Q: What is the target, and where is its site?

A: It is MlaB, a component of an ABC-type transporter from Aureimonas. The site spans strands, loops and helices, mostly in the chain's first half.

Q: The target sequence is: MTSPAAHLVLDGSYDLSGLVVLREDLMRAAGETVDGVLHLDMGGVGAADVGFVQLLLSLDVSLAASGRRLTATASEAVRALFERCGAPLPAVS

The starting antibody Fv is: VH: QVQLQQSGPELVKPGVSVKISCKASGYTFSGYKIYWVKQRPGQGLEWIGWIDPGSGDTKYNEKFKGKATLTADTSSSTASMQLSSLTSEDSAVYFCARRGQPDLEYWGQGTSVTVSS VL: DIVLTQSPASLAVSLGQRATISCRASESLLKGDVNYLNWYQQKPGQPPKLLIYRASFLASGIPARFSGSGSRTDFTLTINPVEADDVATYYCQQSKSQSMTFGSGTKLEIK

Folding the sequences together gives this model.
Amino acid sequence: MTSPAAHLVLDGSYDLSGLVVLREDLMRAAGETVDGVLHLDMGGVGAADVGFVQLLLSLDVSLAASGRRLTATASEAVRALFERCGAPLPAVS
Amino acid sequence: QVQLQQSGPELVKPGVSVKISCKASGYTFSGYKIYWVKQRPGQGLEWIGWIDPGSGDTKYNEKFKGKATLTADTSSSTASMQLSSLTSEDSAVYFCARRGQPDLEYWGQGTSVTVSS
Amino acid sequence: DIVLTQSPASLAVSLGQRATISCRASESLLKGDVNYLNWYQQKPGQPPKLLIYRASFLASGIPARFSGSGSRTDFTLTINPVEADDVATYYCQQSKSQSMTFGSGTKLEIK
């Protein structure tokens, strides 16, 4: 069997305009979650702001409410951003 | 639908510069890095570098620092690579690519550069 | 830079038989629980086509006779059974680093 959990690659910079596209991509990927797990590969994210953190936290809450999970691989920039915002990074696998 | 359309083939003399373009459509250009890959005739694939159109950040393979310059124009959704001081070693097909879901899923058609003396 | 060593450089296989291509990385490609190793197929005059991602997952639209295995530093692409349409060059590629690298390629031919 080769059907993976849903996996979304984030590979850019996420300022205000980027967040609109990101939100659409996250909602699409969440709709495709086979095992109830969505994995975000954020290793390529260079720059992001508090809106990025808020969007991911909102997604995490939404998935959890339906018994689904969000996991992530994050760059040092993303890890530092979550720390500065006092926010939990989704579970790292 | 995501498309990367590259500029046409180039036949140039040694010592000059050439600029290859990669026009993106079907997605928000500033949201994704553009990767550049070189392939000499009968040879393998070699990563040149990437550009993040949203931030302007670049990263280069050390072999191509000083040879390749990557730029992006968000108003025209076009990434460009300038190759300087061309030699016969620069004769190759050059690809632009974008990561999808998964990884490097979207590739331009390639641009052939031929450097002849 | 992460060096990827592919073997063999070329391979001749009869139709209906198994082809096995290996890729060895100079350092582990495992980060978290994910191996960042991809496989591509390239036919002459075409850009590379993604076959396998994260070492073992089949890309959309790719036939199930392609499979990937391995972890950390040692990876294998298997084509079973080999069909005429599989004549191409195959490349492994790592995406663990933002400085991506490719293997040297393996040319598959039908004998």

How should I read the results?

A: All structures and effects of changes are computed predictions, not measurements. HC and LC mark the antibody's heavy and light chains, each numbered sequentially; unmarked residues are the target's.

Q: What do HC Tyr32→Trp, HC Gly100→Leu, LC Asp33→Glu and LC Tyr53→Arg do together?

A: The starting design has no reliable pose, so the original contacts are unknown. The predicted effect is negative, and the mutant also fails to settle, leaving no contacts to explain why.

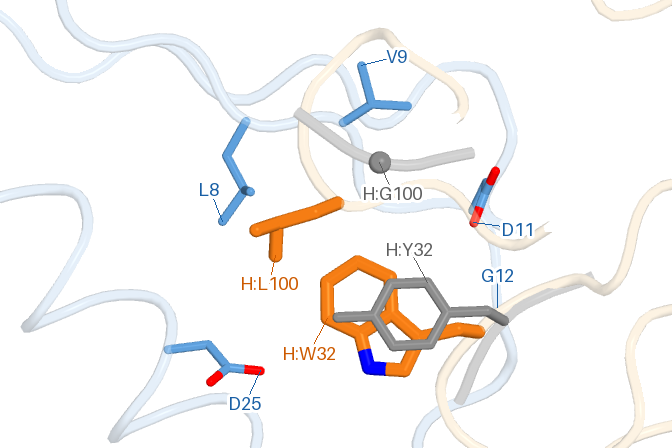
HC Tyr32→Trp and HC Gly100→Leu near Val9 and Asp11, with old side chains gray, new ones orange and target residues blue. Dashes in these pictures mark polar contacts in a single prediction; a bond that most other predictions lack is treated as absent in the text.

Q: And HC Lys33→His, HC Tyr35→Lys, HC Asp52→Asn and HC Gln101→Ile, also without known contacts?

A: These are expected to hurt. The pose remains uncertain, and the starting design stays.

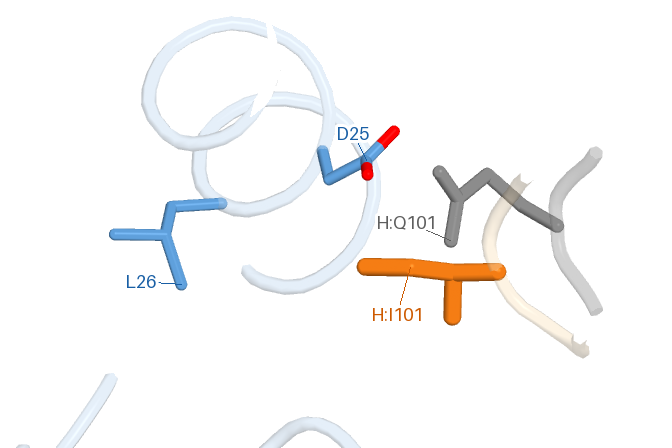
HC Gln101→Ile near Asp25 and Leu26, with the old binder overlaid on the new pose.

Q: What about HC Gly31→Asn alone, in the first heavy-chain loop?

A: Predicted affinity rises, and this becomes the working design. A defined pose appears: HC Asn31 pairs backbone to backbone with Gly12, hydrogen-bonds to the Ser13 backbone and rests against Tyr14. Asparagine probably helps anchor the loop with an amide side chain that glycine lacks.

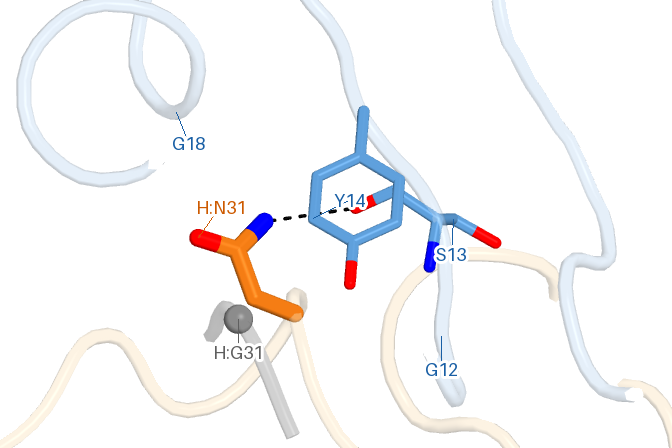
HC Gly31→Asn beside Gly12, Ser13 and Tyr14.

Q: HC Gly54 only grazes Ser13. What does HC Gly54→Asn do?

A: It is predicted to be deleterious. The asparagine bonds to the Ser13 backbone, but HC Ser30 loses its own bond there, and LC Gln98 loses one to Gly43. The new bond may cost more than it supplies.

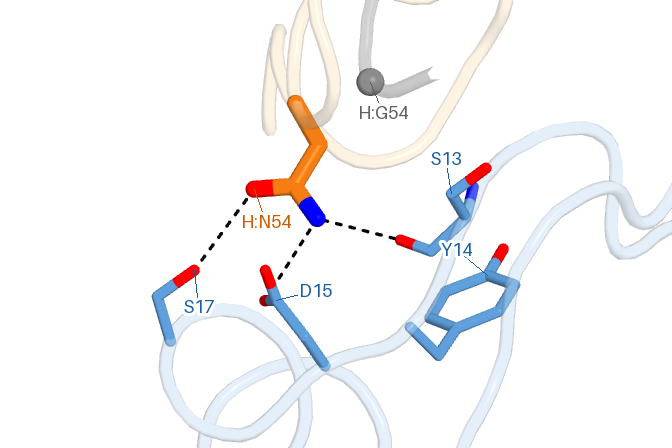
HC Gly54→Asn near Ser13 and Asp15.

Q: HC Arg99 lies against Asp11 and forms a salt bridge with it. What about HC Arg99→Gln?

A: Predicted affinity falls sharply, and the pose becomes unreliable. Glutamine is polar but uncharged, which suggests that the charge pairing holds the complex in place.

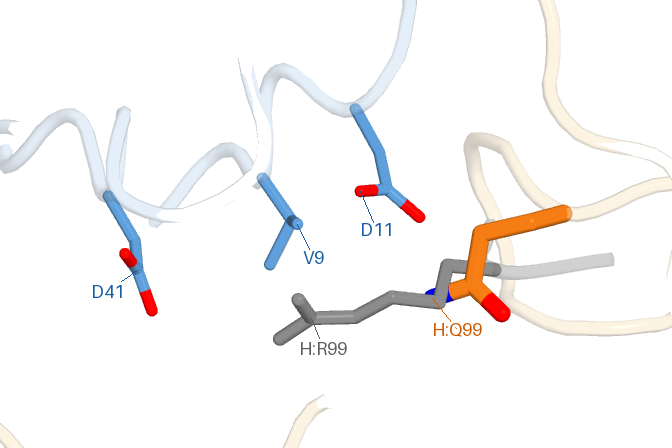
HC Arg99→Gln with Val9, Asp11 and Asp41.

Q: HC Asp52 contacts Gly12 and hydrogen-bonds to Ser13. How does HC Asp52→Thr fare?

A: It is predicted to be neutral and is not kept. Threonine retains the Gly12 contact, while the backbone of HC Pro53 takes over bonding to Ser13. Negative charge seems dispensable here.

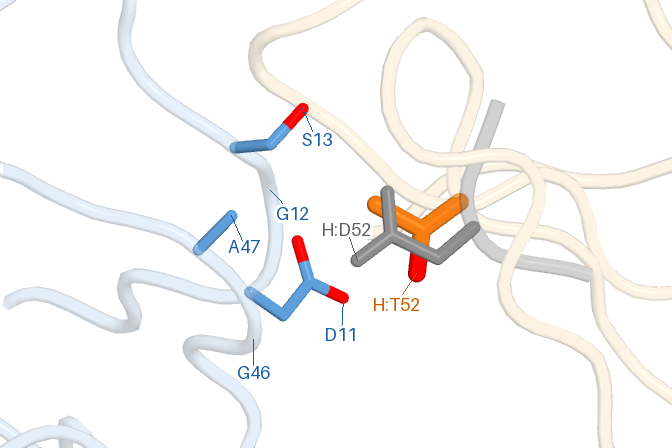
HC Asp52→Thr beside Gly12 and Ser13.

Q: Next come HC Asn31→Glu, HC Asp52→Pro, LC Tyr53→His and LC Arg54→Tyr. The heavy-chain pair holds the Gly12 loop, while the light-chain residues brush Pro4 and contact His7, respectively.

A: The predicted effect is strongly negative, with no dependable pose. Disturbing two grips on one loop is a plausible cause, though no change is isolated.

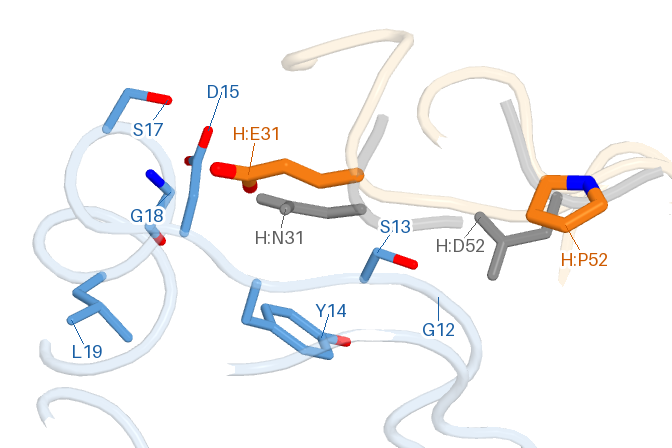
HC Asn31→Glu and HC Asp52→Pro, overlaid on the earlier pose near Gly12 and Ser13.

Q: HC Tyr32 makes only glancing contact with Asp11, Gly12 and Asp25. What about HC Tyr32→Ser?

A: This is expected to help and joins the working design. Serine itself hardly touches the target, but HC Asn31 now bonds to the Gly18 backbone and LC Lys31 forms a salt bridge with Asp41. HC Lys33 trades its Asp11 salt bridge for a bond to that residue's backbone, and two backbone pairings go. Removing the ring may let the neighbors settle differently.

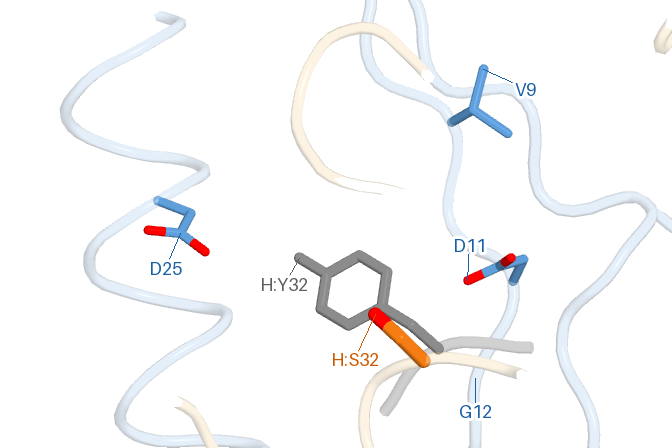
HC Tyr32→Ser near Asp11, Gly12 and Asp25.

Q: Then HC Ser32→Pro, at that lightly touching position?

A: Predicted affinity falls. Proline just reaches Asp11, HC Asn31 switches from Gly18 to Ser13, and HC Ser30 loses its Ser13 pairing. Smallness is apparently not enough; proline may constrain the loop unfavorably.

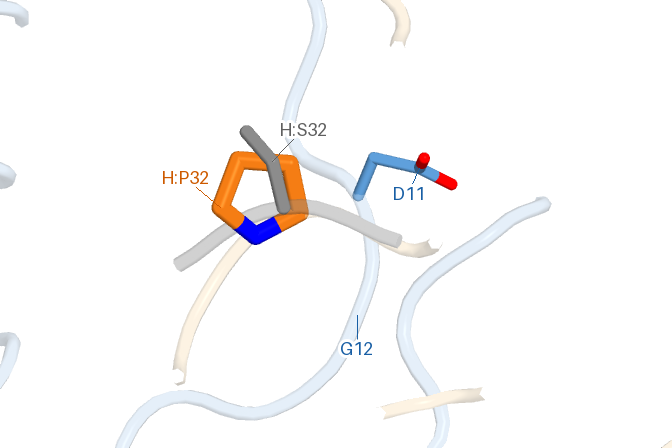
HC Ser32→Pro beside Asp11 and Gly12.

Q: Consider HC Ser32→Tyr, HC Arg99→Asp, HC Gln101→Trp and LC Arg54→Gln. Beforehand, HC Arg99 pairs with Asp11, HC Gln101 bonds to the Val9 backbone and LC Arg54 bonds to His7.

A: The set is expected to hurt badly, and no clear pose survives. Placing a negative charge opposite Asp11 probably contributes, consistent with the earlier glutamine mutant, but the other changes may share the blame.

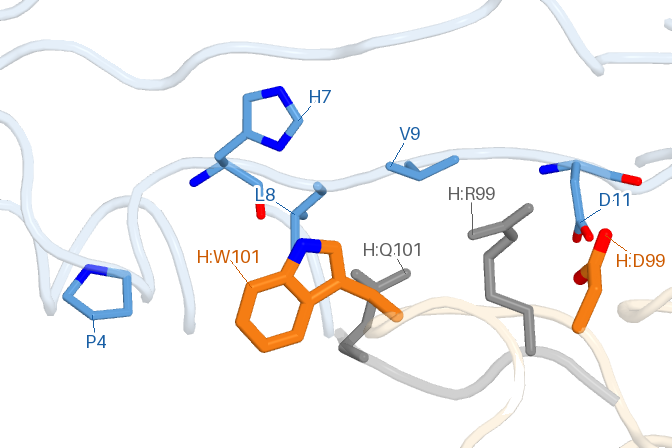
HC Gln101→Trp and HC Arg99→Asp, overlaid on the earlier pose near Val9 and Asp11.

Q: HC Phe29 has no consistent target contact. What does HC Phe29→Asn do?

A: Its predicted effect is negative. Asparagine only skims Tyr14 and Val21, while the HC Ser30 pairing with Ser13 and the LC Lys31 salt bridge disappear. Phenylalanine may support the loop shape used in this pose.

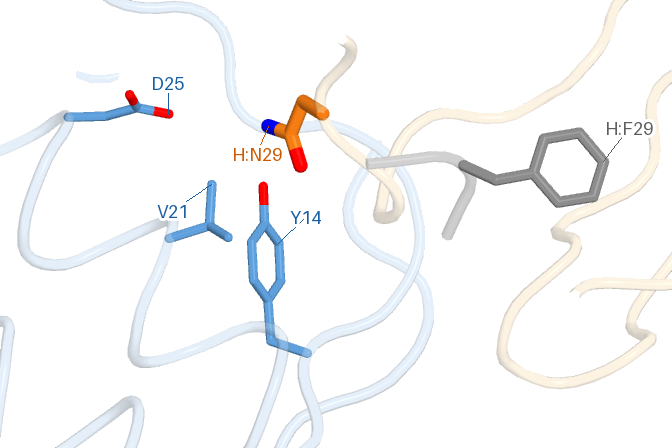
HC Phe29→Asn near Tyr14 and Val21, with the old binder overlaid on the new pose.

Q: LC Lys31 has that salt bridge with Asp41. What about LC Lys31→Arg?

A: Predicted affinity holds about level, so lysine stays. Arginine makes the same bridge, suggesting that either positive side chain serves.

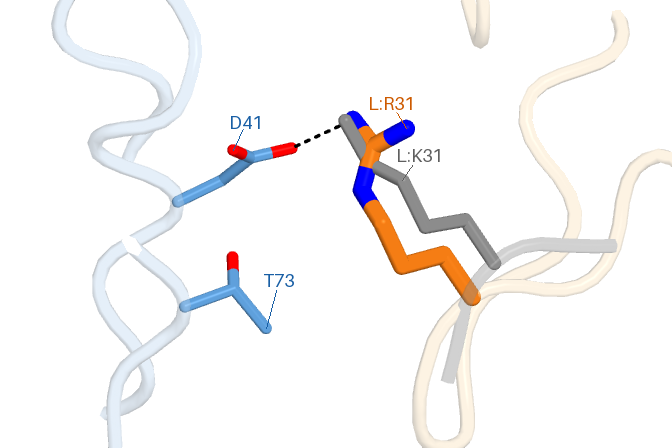
LC Lys31→Arg with Asp41 and Thr73.

Q: What about HC Phe29→Asn together with HC Gln101→Arg, HC Pro102→Val and LC Val34→Glu? Of the old residues, only HC Gln101 makes substantial contact, with Leu8 and Val9.

A: The combination is predicted to be beneficial, and all four enter the working design. The pose shifts. HC Arg101 bonds to the backbones of His7 and Val9, lies against Ala29 and forms a salt bridge with Glu32. LC Glu34 hydrogen-bonds to His7, while HC Val102 scarcely touches the target.

HC Asn29 now bonds to the Ser13 backbone and meets Tyr14. Since that change is unfavorable alone, its value may depend on the new pose. No single change can take the credit.

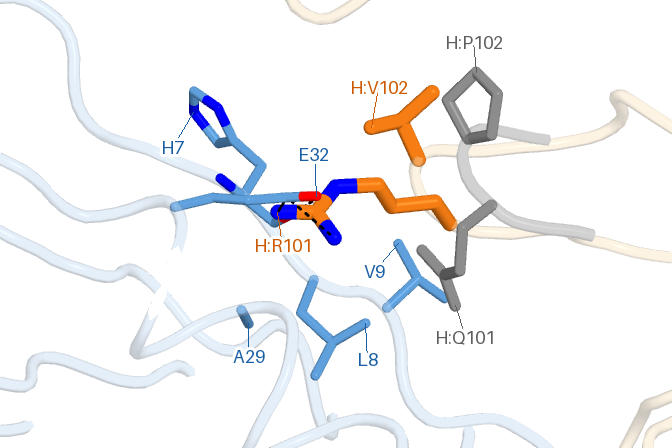
HC Gln101→Arg and HC Pro102→Val with His7, Val9, Ala29 and Glu32.

Q: HC Asp52 now contacts Gly12 and bonds to both the side chain and backbone of Ser13. And HC Asp52→Tyr?

A: Predicted affinity drops steeply. Tyrosine reaches Gly44, Val45 and Gly46, but the Ser13 bonds go, as does the hold of HC Asn29 on Ser13 and Tyr14. Given threonine's earlier tolerance, bulk is a likelier problem than lost charge.

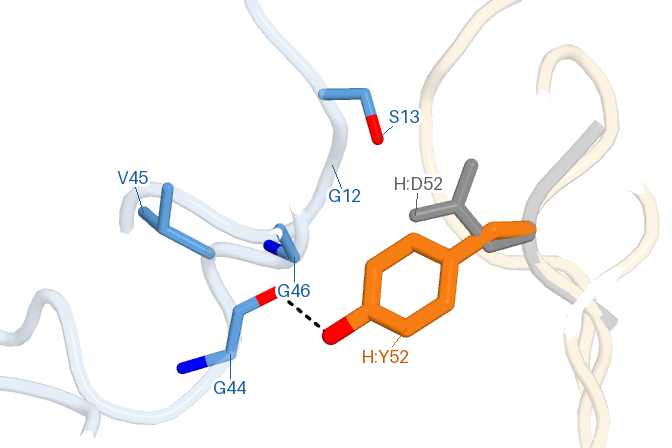
HC Asp52→Tyr near Ser13, Gly44 and Gly46.

Q: Take HC Asn31→His, HC Val102→Ile, LC Gly32→Ser and LC Phe57→Ile. HC Asn31 bonds to Ser13 and Asp15, LC Phe57 rests on His7, and the others make only faint contact.

A: Together they are predicted to be strongly deleterious. HC His31 keeps Ser13 but exchanges Asp15 for Ser17, and LC Ser32 gains bonds to Ser93. Both isoleucines keep their predecessors' contacts. HC Asn29 loses its Ser13 bond and LC Glu34 its packing against His7, which may matter, but the contacts do not readily explain so large a drop.

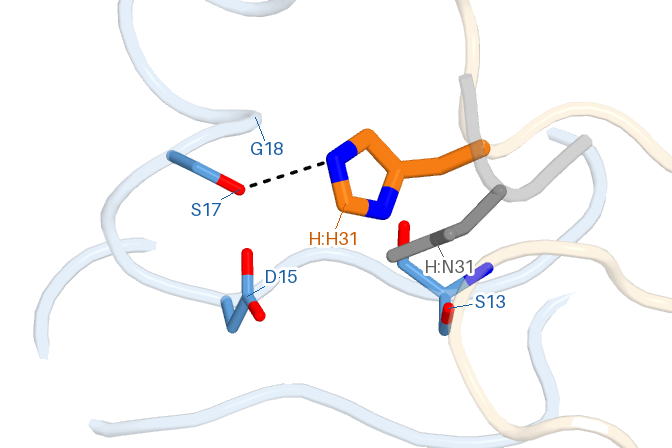
HC Asn31→His near Ser13, Asp15 and Ser17.

Q: And HC Asn31→His with HC Lys33→Tyr, LC Glu34→Asn and LC Tyr53→Asn? HC Lys33 has a salt bridge with Asp11 again, and both light-chain residues contact His7.

A: The predicted effect is again very negative. The pose moves, and HC His31 leaves Ser13 for Tyr14 and Val21. HC Tyr33 still meets Asp11 but cannot form a salt bridge, both new asparagines largely release His7, and LC Arg54 loses its Asp41 bridge. Several weakened anchors probably add up.

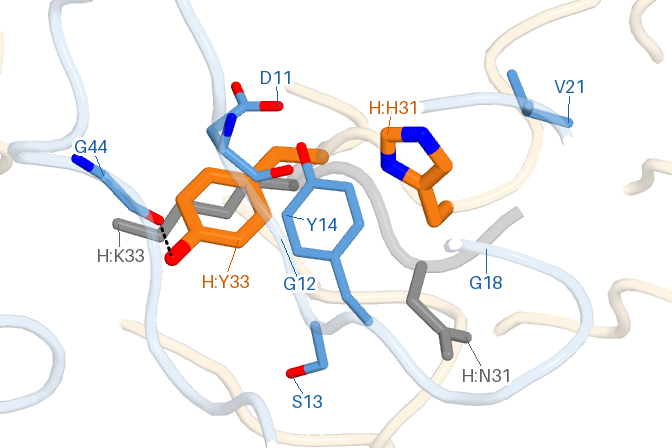
HC Asn31→His and HC Lys33→Tyr near Asp11, Ser13 and Tyr14.

Q: LC Tyr36 sits against Asp41. What does LC Tyr36→Phe do?

A: The predicted effect is negligible, and tyrosine stays. The contact becomes lighter, so the hydroxyl seems to add little.

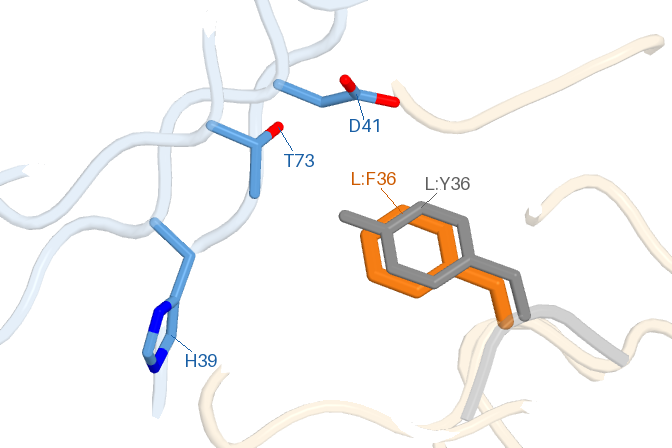
LC Tyr36→Phe near His39 and Asp41.

Q: LC Asp33 just brushes Ser93. What about LC Asp33→Glu?

A: It is predicted to be neutral and is not kept. Glutamate finds no stable partner, and LC Tyr36 loses its packing against Asp41. Both contacts look peripheral.

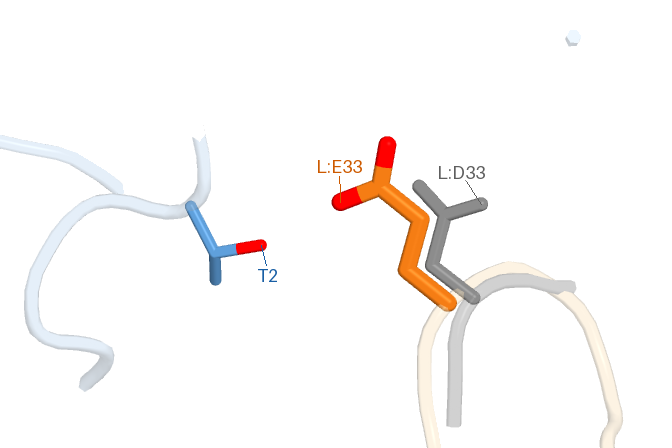
LC Asp33→Glu near Thr2.

Q: Which design comes out best overall?

A: The working design carrying HC Phe29→Asn, HC Gly31→Asn, HC Tyr32→Ser, HC Gln101→Arg, HC Pro102→Val and LC Val34→Glu. Its predicted affinity is far above the start's, and its interface is confidently modelled.

Its sequence is: VH: QVQLQQSGPELVKPGVSVKISCKASGYTNSNSKIYWVKQRPGQGLEWIGWIDPGSGDTKYNEKFKGKATLTADTSSSTASMQLSSLTSEDSAVYFCARRGRVDLEYWGQGTSVTVSS VL: DIVLTQSPASLAVSLGQRATISCRASESLLKGDENYLNWYQQKPGQPPKLLIYRASFLASGIPARFSGSGSRTDFTLTINPVEADDVATYYCQQSKSQSMTFGSGTKLEIK

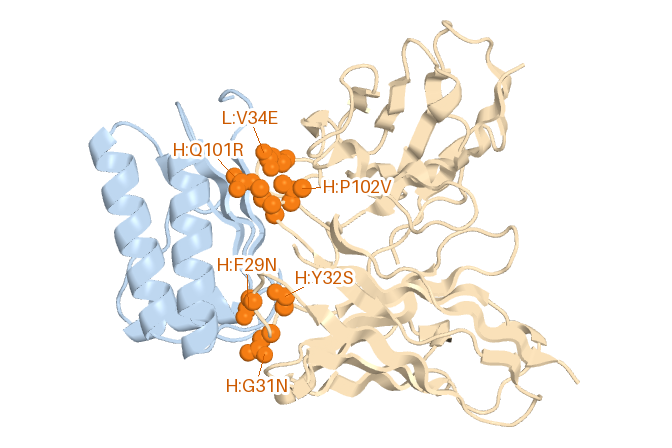
The final complex, with the target pale blue, the binder pale orange and changed side chains as orange spheres.

Q: So what does this target want from a binder?

A: The predictions favor positive side chains facing its acidic residues. HC Arg99, which bridges Asp11 and Asp41, has the clearest support. HC Lys33 also pairs with Asp11, LC Arg54 with Asp41, and HC Arg101 with Glu32.

Along the loop from Gly12 to Asp15, they favor compact hydrogen-bonding residues: HC Asn31, aspartate or possibly threonine at HC 52, and HC Asn29 when accompanied by its partner changes. Serine suits HC 32. His7 is surrounded by LC Glu34, LC Tyr53, LC Arg54 and LC Phe57, though their individual contributions are untested.

The models disfavor removing the charge at HC 99, a large ring at HC 52, proline at HC 32 and asparagine at HC 54. Above all, they disfavor new contacts gained at the expense of the existing hydrogen bonds around Ser13.